Interviewer: The target is a DUF4440 domain-containing protein from Alphaproteobacteria: MSEHQESIDAAMAILDDFMRSLNASDEAGVNQSFNFPHVRFTGGGDVKIFPEPGDYHLSYFRERTEADGWRRSDWDRREVIHAGPNKVHFDTQFSRYRADGSVIGSYTSIYIVTCLDGKWGIQARSSYAL

The starting antibody Fv is: VH: EVQLVESGGGLVKPGGSLKLSCAASGFYLYQNRMSWVRQTPEKRLEWVAMINLSGDEKYYPDSVKGRFTISRDNAKNTLYLQMSSLRSEDTAMYYCARSDPIFKRSYWGQGTLVTVSA VL: DIQMTQSPASQSASLGESVTITCLASQTIDDFLAWYQQKPGKSPQLLIYAATNLADGVPSRFSGSGSGTKFSFKISSLQAEDFVSYYCQQKYMSTRTFGGGTKLEIK

Co-folded model of the target and the binder:
Amino acid sequence: MSEHQESIDAAMAILDDFMRSLNASDEAGVNQSFNFPHVRFTGGGDVKIFPEPGDYHLSYFRERTEADGWRRSDWDRREVIHAGPNKVHFDTQFSRYRADGSVIGSYTSIYIVTCLDGKWGIQARSSYAL
Amino acid sequence: EVQLVESGGGLVKPGGSLKLSCAASGFYLYQNRMSWVRQTPEKRLEWVAMINLSGDEKYYPDSVKGRFTISRDNAKNTLYLQMSSLRSEDTAMYYCARSDPIFKRSYWGQGTLVTVSA
Amino acid sequence: DIQMTQSPASQSASLGESVTITCLASQTIDDFLAWYQQKPGKSPQLLIYAATNLADGVPSRFSGSGSGTKFSFKISSLQAEDFVSYYCQQKYMSTRTFGGGTKLEIK
Repeated sequence: MSEHQESIDAAMAILDDFMRSLNASDEAGVNQSFNFPHVRFTGGGDVKIFPEPGDYHLSYFRERTEADGWRRSDWDRREVIHAGPNKVHFDTQFSRYRADGSVIGSYTSIYIVTCLDGKWGIQARSSYAL
Repeated sequence: EVQLVESGGGLVKPGGSLKLSCAASGFYLYQNRMSWVRQTPEKRLEWVAMINLSGDEKYYPDSVKGRFTISRDNAKNTLYLQMSSLRSEDTAMYYCARSDPIFKRSYWGQGTLVTVSA
Repeated sequence: DIQMTQSPASQSASLGESVTITCLASQTIDDFLAWYQQKPGKSPQLLIYAATNLADGVPSRFSGSGSGTKFSFKISSLQAEDFVSYYCQQKYMSTRTFGGGTKLEIK
């Protein structure tokens, strides 16, 4: 067991909620898995900022991924870099899949999950995915 | 250091059941996609089960679907393979392994032998 | 399921020679192919991931190439410890399938 295991477990659950919500096209669930302001450093070098709850729209994701035949994403690995009482940094990899289960691509990412006023959420992420 | 240690293999009659265990140390199972892979006496490698990080997606080839179930216990950091309706062709060395599409380093256990014979 | 046809099933060679092993996929698997080495009595060990990339700690005499449906694995300047078995595996579909294996034997 690692120091700050309760923080790690809570942050892992948030990453699961994010992925589940994304795969279910549940925009409210995706926003709920974030802390705001939410920041994404994209694989294309852009910085996307979502200042307030509800600012993330699934159309943003779908416009980037629909041409590739995206059906779902899933985590390949999630390793803790640093953990504290209110923040966990992850080195992750996730993969995007087509409806037939074939892999579109696999992408490394950094995820920063924070606890603000008792609520865990993804505050920032930097990924090699567009 | 990363270790995967399989146990629970043995001799069982056709139609029987057996539950394999894989104890993980040096990492946590919920951090990684995990699989069971078997090697037959003819040295063929066959994937038989995979579980995603959250545990809500489980995958099996047709040859074992409905007979084998992968599961894990995060508190014990242990992966399981429940096997039922065993057949002689299920005789193999069973390995647990970390599994992802582009992992730079893979880890496999040393295996546990399952023999299905009358 | 994606069938992986690995050839040859066995190969004889001398120390210092080079060998090439081939895997053919029944459909495109892009570059989601791995190569494993298996020593007697041991579990498989990753050598190559994503068709061309050396896994951590793998000597540079090992190399992989190919994409789509045809893949090659080459060992240059064979060492005594290289005369073991090798397997390819596709990671394109969740139904991970392996090639039939190649046993490399010393002449």

Where does it sit?

Designer: All structures and binding outcomes here are computed, not measured. Antibody residues carry HC or LC for heavy or light chain, unprefixed residues are the target's, and numbering is sequential along each chain. The HC loops cover the target strand from R72 to E79 and reach M12 on a helix. The LC loops meet the loop around G101 to V103.

Interviewer: HC Y30, in CDR-H1, rests against M12. What does HC Y30L do?

Designer: Predicted affinity holds level. Leucine finds no lasting contact, so the ring's packing seems dispensable here. The parent sequence, our best so far, changes only with an improvement, so tyrosine stays.

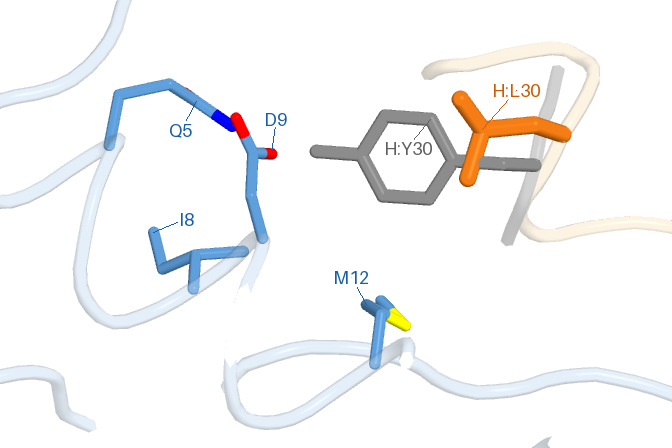
HC Y30L, with the old side chain gray, the new one orange, and target Q5, I8, D9 and M12 blue. Each close-up shows one of several predicted models, with close polar atoms joined by dashes; the text counts only contacts that most of the models share.

Interviewer: HC R98, in CDR-H3, forms a salt bridge with E79. What about HC R98N?

Designer: The predicted effect is neutral. The bridge disappears, which suggests it contributes little on balance.

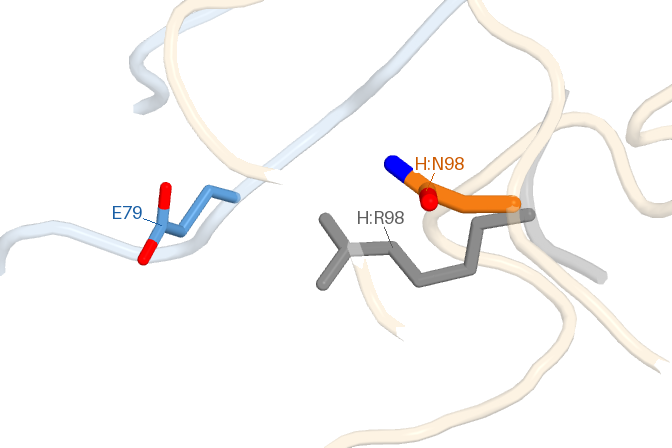
HC R98N beside target E79.

Interviewer: HC L53, in CDR-H2, lies along W75 through R78. And HC L53I?

Designer: Predicted affinity hardly moves. Isoleucine, similarly sized and nonpolar, covers the same four residues.

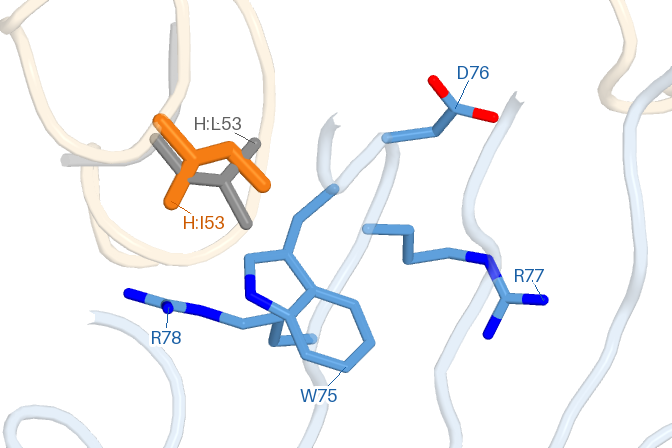
HC L53I with target W75 through R78.

Interviewer: HC D100, in CDR-H3, sits against D76. How does HC D100V fare?

Designer: Predicted affinity rises, and this variant becomes the parent sequence. Valine keeps the contact, probably while relieving repulsion between two carboxylates. Elsewhere, new hydrogen bonds join HC Y28 to S2 and HC I102 to Q93.

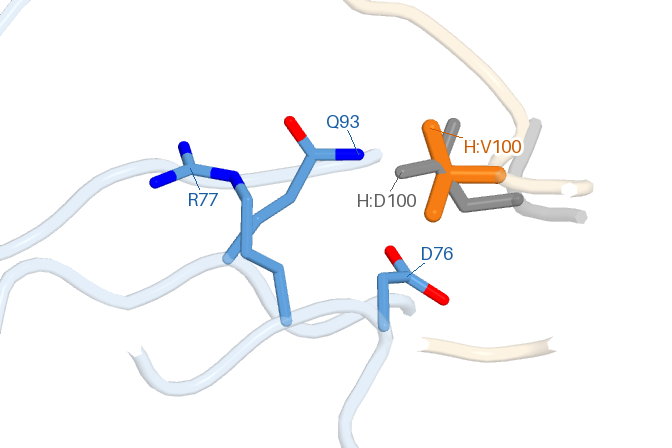
HC D100V with target D76, R77 and Q93.

Interviewer: HC L53 still spans W75 through R78. What happens with HC L53P?

Designer: The predicted effect is positive, and proline is carried forward. It touches W75, D76 and R78, while HC Y30 gains a backbone hydrogen bond to R78. Proline restricts the backbone, which may settle the loops against the strand.

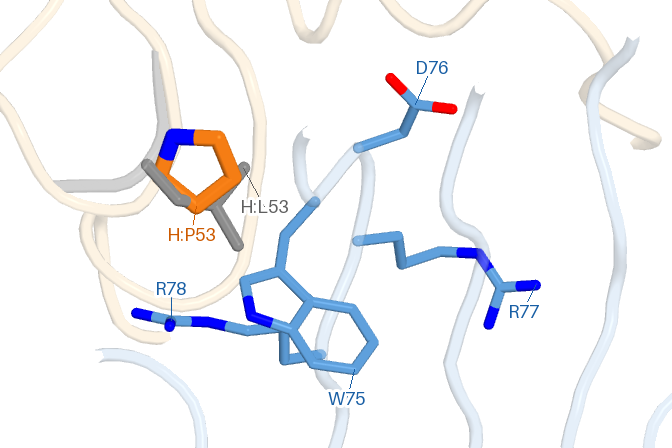
HC L53P with target W75 through R78.

Interviewer: LC S94, in CDR-L3, grazes G101. What about LC S94T?

Designer: Predicted affinity is about the same. Threonine meets Y97 and makes a backbone hydrogen bond with G101, but these extra contacts bring no evident benefit.

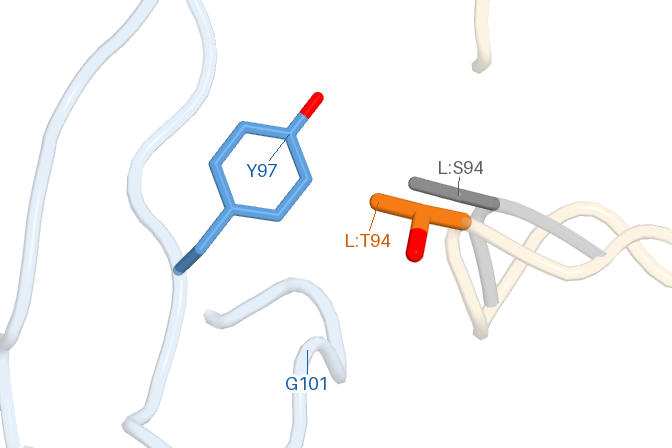
LC S94T with target Y97 and G101.

Interviewer: HC E57, in CDR-H2, lies against R72 in a salt bridge. And HC E57I?

Designer: The change is neutral in the predictions. Isoleucine only brushes R72 and D74, though a new hydrogen bond from HC Y59 to R72 may compensate.

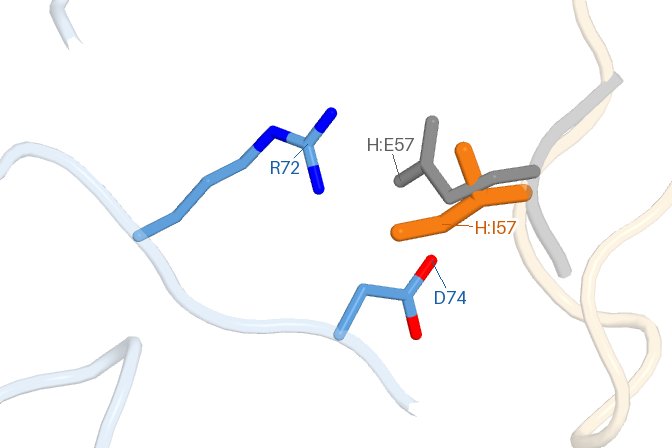
HC E57I with target R72 and D74.

Interviewer: LC K91, in CDR-L3, just reaches V103. What does LC K91W do?

Designer: Predicted affinity falls sharply. No reliable binding arrangement emerges, so contacts cannot explain why. Perhaps the bulky indole does not fit.

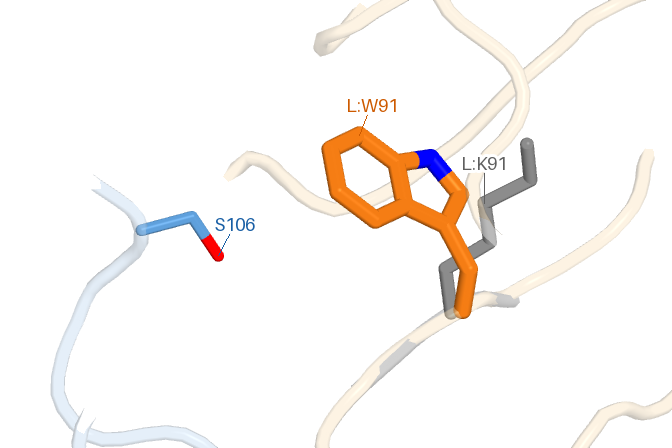
LC K91W laid onto the parent sequence's pose, with target S106.

Interviewer: LC F32, in CDR-L1, leans on V103. How about LC F32L?

Designer: There is little change in predicted affinity. Leucine also reaches V103, so that contact apparently needs no aromatic ring.

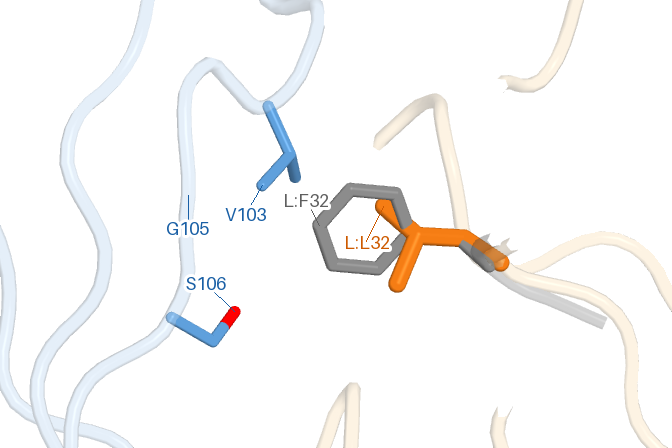
LC F32L with target V103, G105 and S106.

Interviewer: HC P101, in CDR-H3, presses against D76. What follows from HC P101V?

Designer: The predicted effect is strongly negative. Valine loses D76 and merely skims Q93. Proline may hold this loop in the shape the site requires.

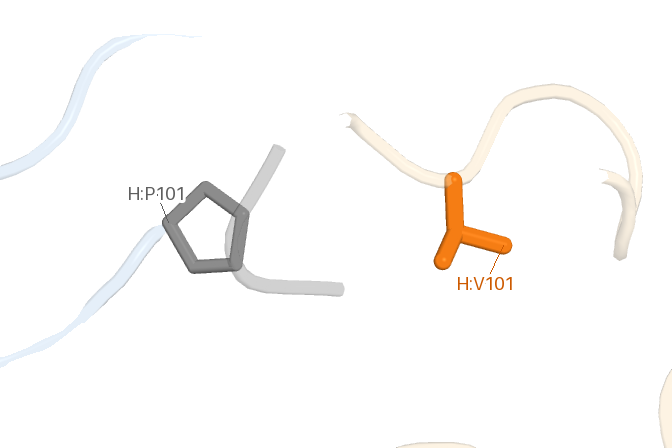
HC P101V, with the earlier binder laid onto the new pose.

Interviewer: HC Y28, in CDR-H1, lightly contacts M1, S2 and Q5. And HC Y28K?

Designer: Predicted affinity stays level. Lysine only grazes M1, consistent with a tolerant position at the rim.

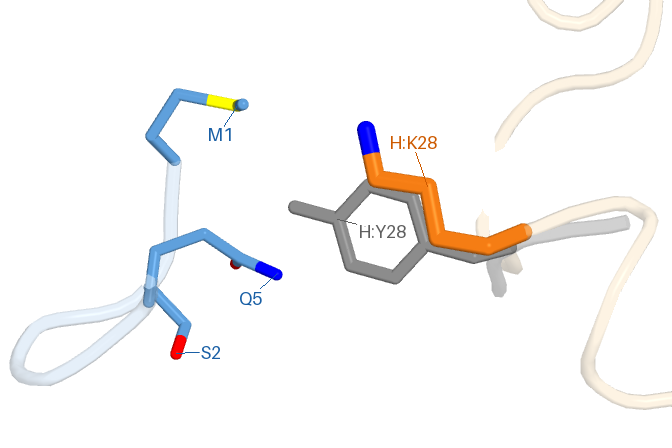
HC Y28K with target M1, S2 and Q5.

Interviewer: HC P53 touches W75, D76 and R78. What about HC P53I?

Designer: Predicted affinity falls. Isoleucine adds contact with R77, but the HC Y30 bond to R78 goes, and HC R98 comes near the likewise positive R77. Since isoleucine and leucine perform alike here, proline's geometry probably matters more than coverage.

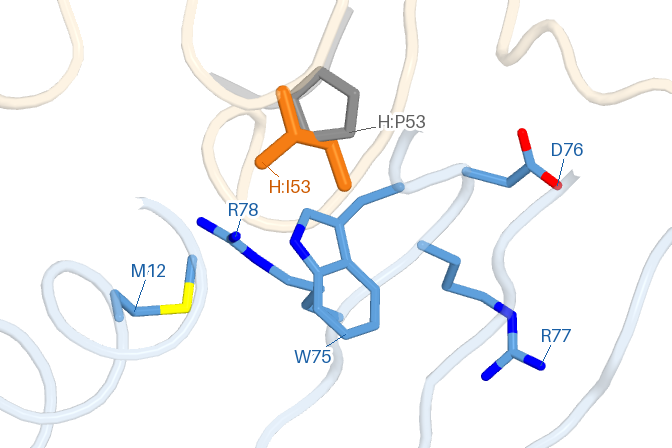
HC P53I with target M12 and W75 through R78.

Interviewer: LC F32 still rests on V103. How does LC F32Y fare?

Designer: Predicted affinity rises, and tyrosine joins the parent sequence. It keeps V103 and adds hydrogen bonds to S106, including its backbone, while HC Y59 bonds to R72. The hydroxyl, which phenylalanine and leucine both lack, is the likely reason.

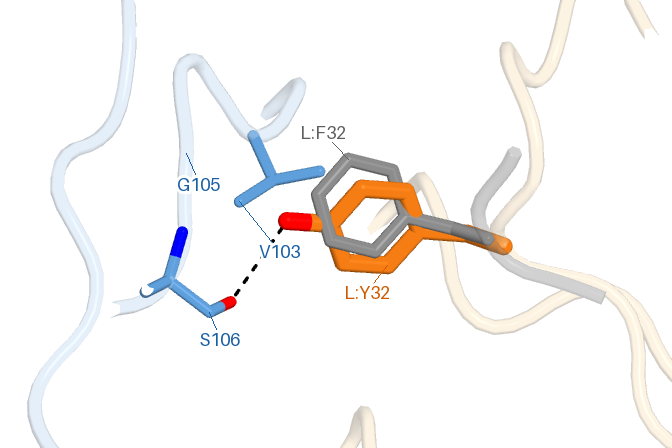
LC F32Y with target V103, G105 and S106.

Interviewer: HC R33, in CDR-H1, forms salt bridges with D74 and D76 and hydrogen bonds to the backbone of W75 and D76. What does HC R33F do?

Designer: It brings a large fall in predicted affinity. Phenylalanine simply lies against D74, and HC S54 also loses its hydrogen bond to D16. This acidic patch seems to need a positive hydrogen bond donor.

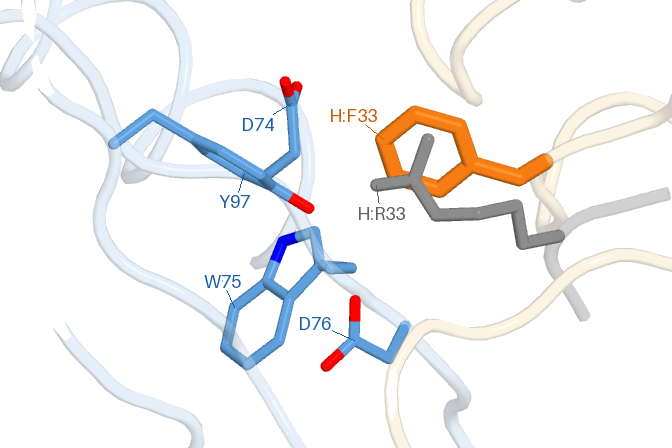
HC R33F with target D74, W75, D76 and Y97.

Interviewer: LC M93, in CDR-L3, lies over G101 and S102. And LC M93E?

Designer: The predicted effect is negative. Glutamate scarcely reaches either residue. A carboxylate is probably costly to bury there, especially near target D100.

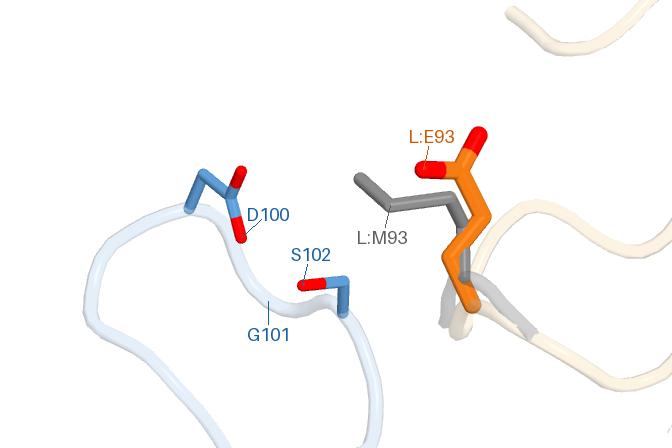
LC M93E with target D100, G101 and S102.

Interviewer: Next door, LC Y92 hydrogen bonds to target R98, contacts S102 and pairs backbones with V103. What about LC Y92T?

Designer: Predicted affinity falls steeply. Threonine has only glancing contact with Y97, G101 and V103, and LC M93 shifts from S102 toward Y97. Even the backbone pairing goes, suggesting that tyrosine positions the loop.

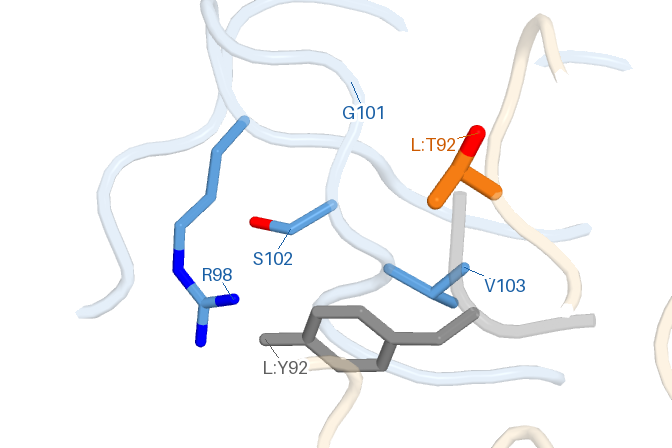
LC Y92T with target R98, G101, S102 and V103.

Interviewer: HC S99, in CDR-H3, has no consistent target contact. What happens with HC S99D?

Designer: The predicted effect is positive, and the change is kept. Aspartate makes no lasting contact either, though LC Y32 now settles against S106. The contacts leave the gain unexplained; an effect on loop shape is possible.

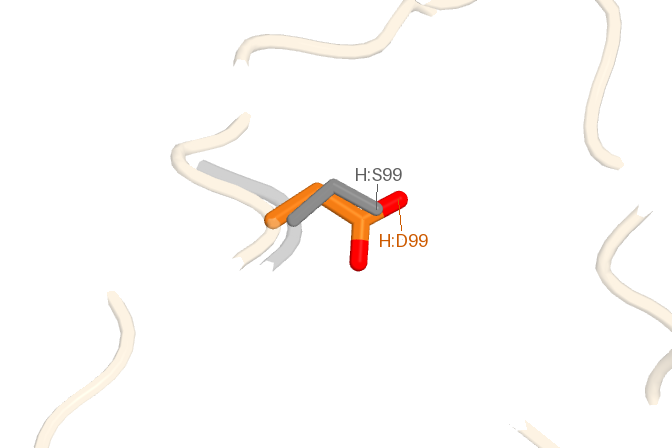
Close-up of HC S99D.

Interviewer: Which variant is best overall?

Designer: The one combining HC L53P, HC S99D, HC D100V and LC F32Y. Its interface is confidently modelled, and its predicted affinity is far above the start: VH: EVQLVESGGGLVKPGGSLKLSCAASGFYLYQNRMSWVRQTPEKRLEWVAMINPSGDEKYYPDSVKGRFTISRDNAKNTLYLQMSSLRSEDTAMYYCARDVPIFKRSYWGQGTLVTVSA VL: DIQMTQSPASQSASLGESVTITCLASQTIDDYLAWYQQKPGKSPQLLIYAATNLADGVPSRFSGSGSGTKFSFKISSLQAEDFVSYYCQQKYMSTRTFGGGTKLEIK

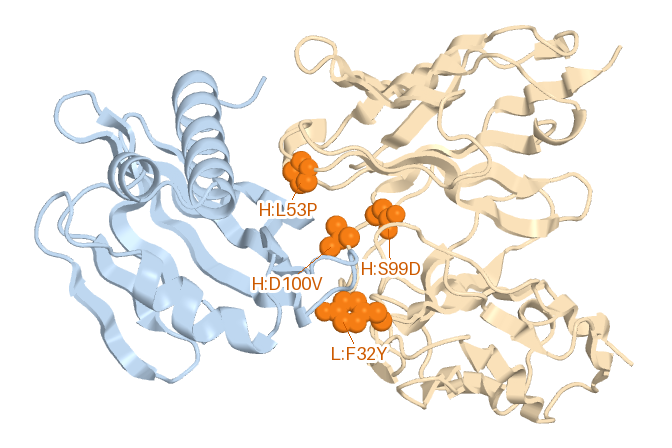
The final complex, with the target pale blue, the binder pale orange and changed side chains as orange spheres.

Interviewer: What does this target want from a binder?

Designer: Along the target strand, the predictions favor arginine at HC 33 to pair with D74 and D76, and nonpolar valine over aspartate at HC 100, against D76. They favor prolines at HC 53 and HC 101, probably for loop shape, and aspartate at HC 99, apparently indirectly. From target R98 to S106, they favor tyrosines at LC 32 and LC 92, which combine packing with hydrogen bonds, and uncharged methionine at LC 93.

HC 28, HC 30, HC 57, HC 98 and LC 94 each tolerate the one change tried, even where a salt bridge is lost. The predictions argue against tryptophan at LC 91, a negative charge at LC 93, and giving up HC R33, LC Y92 or either proline.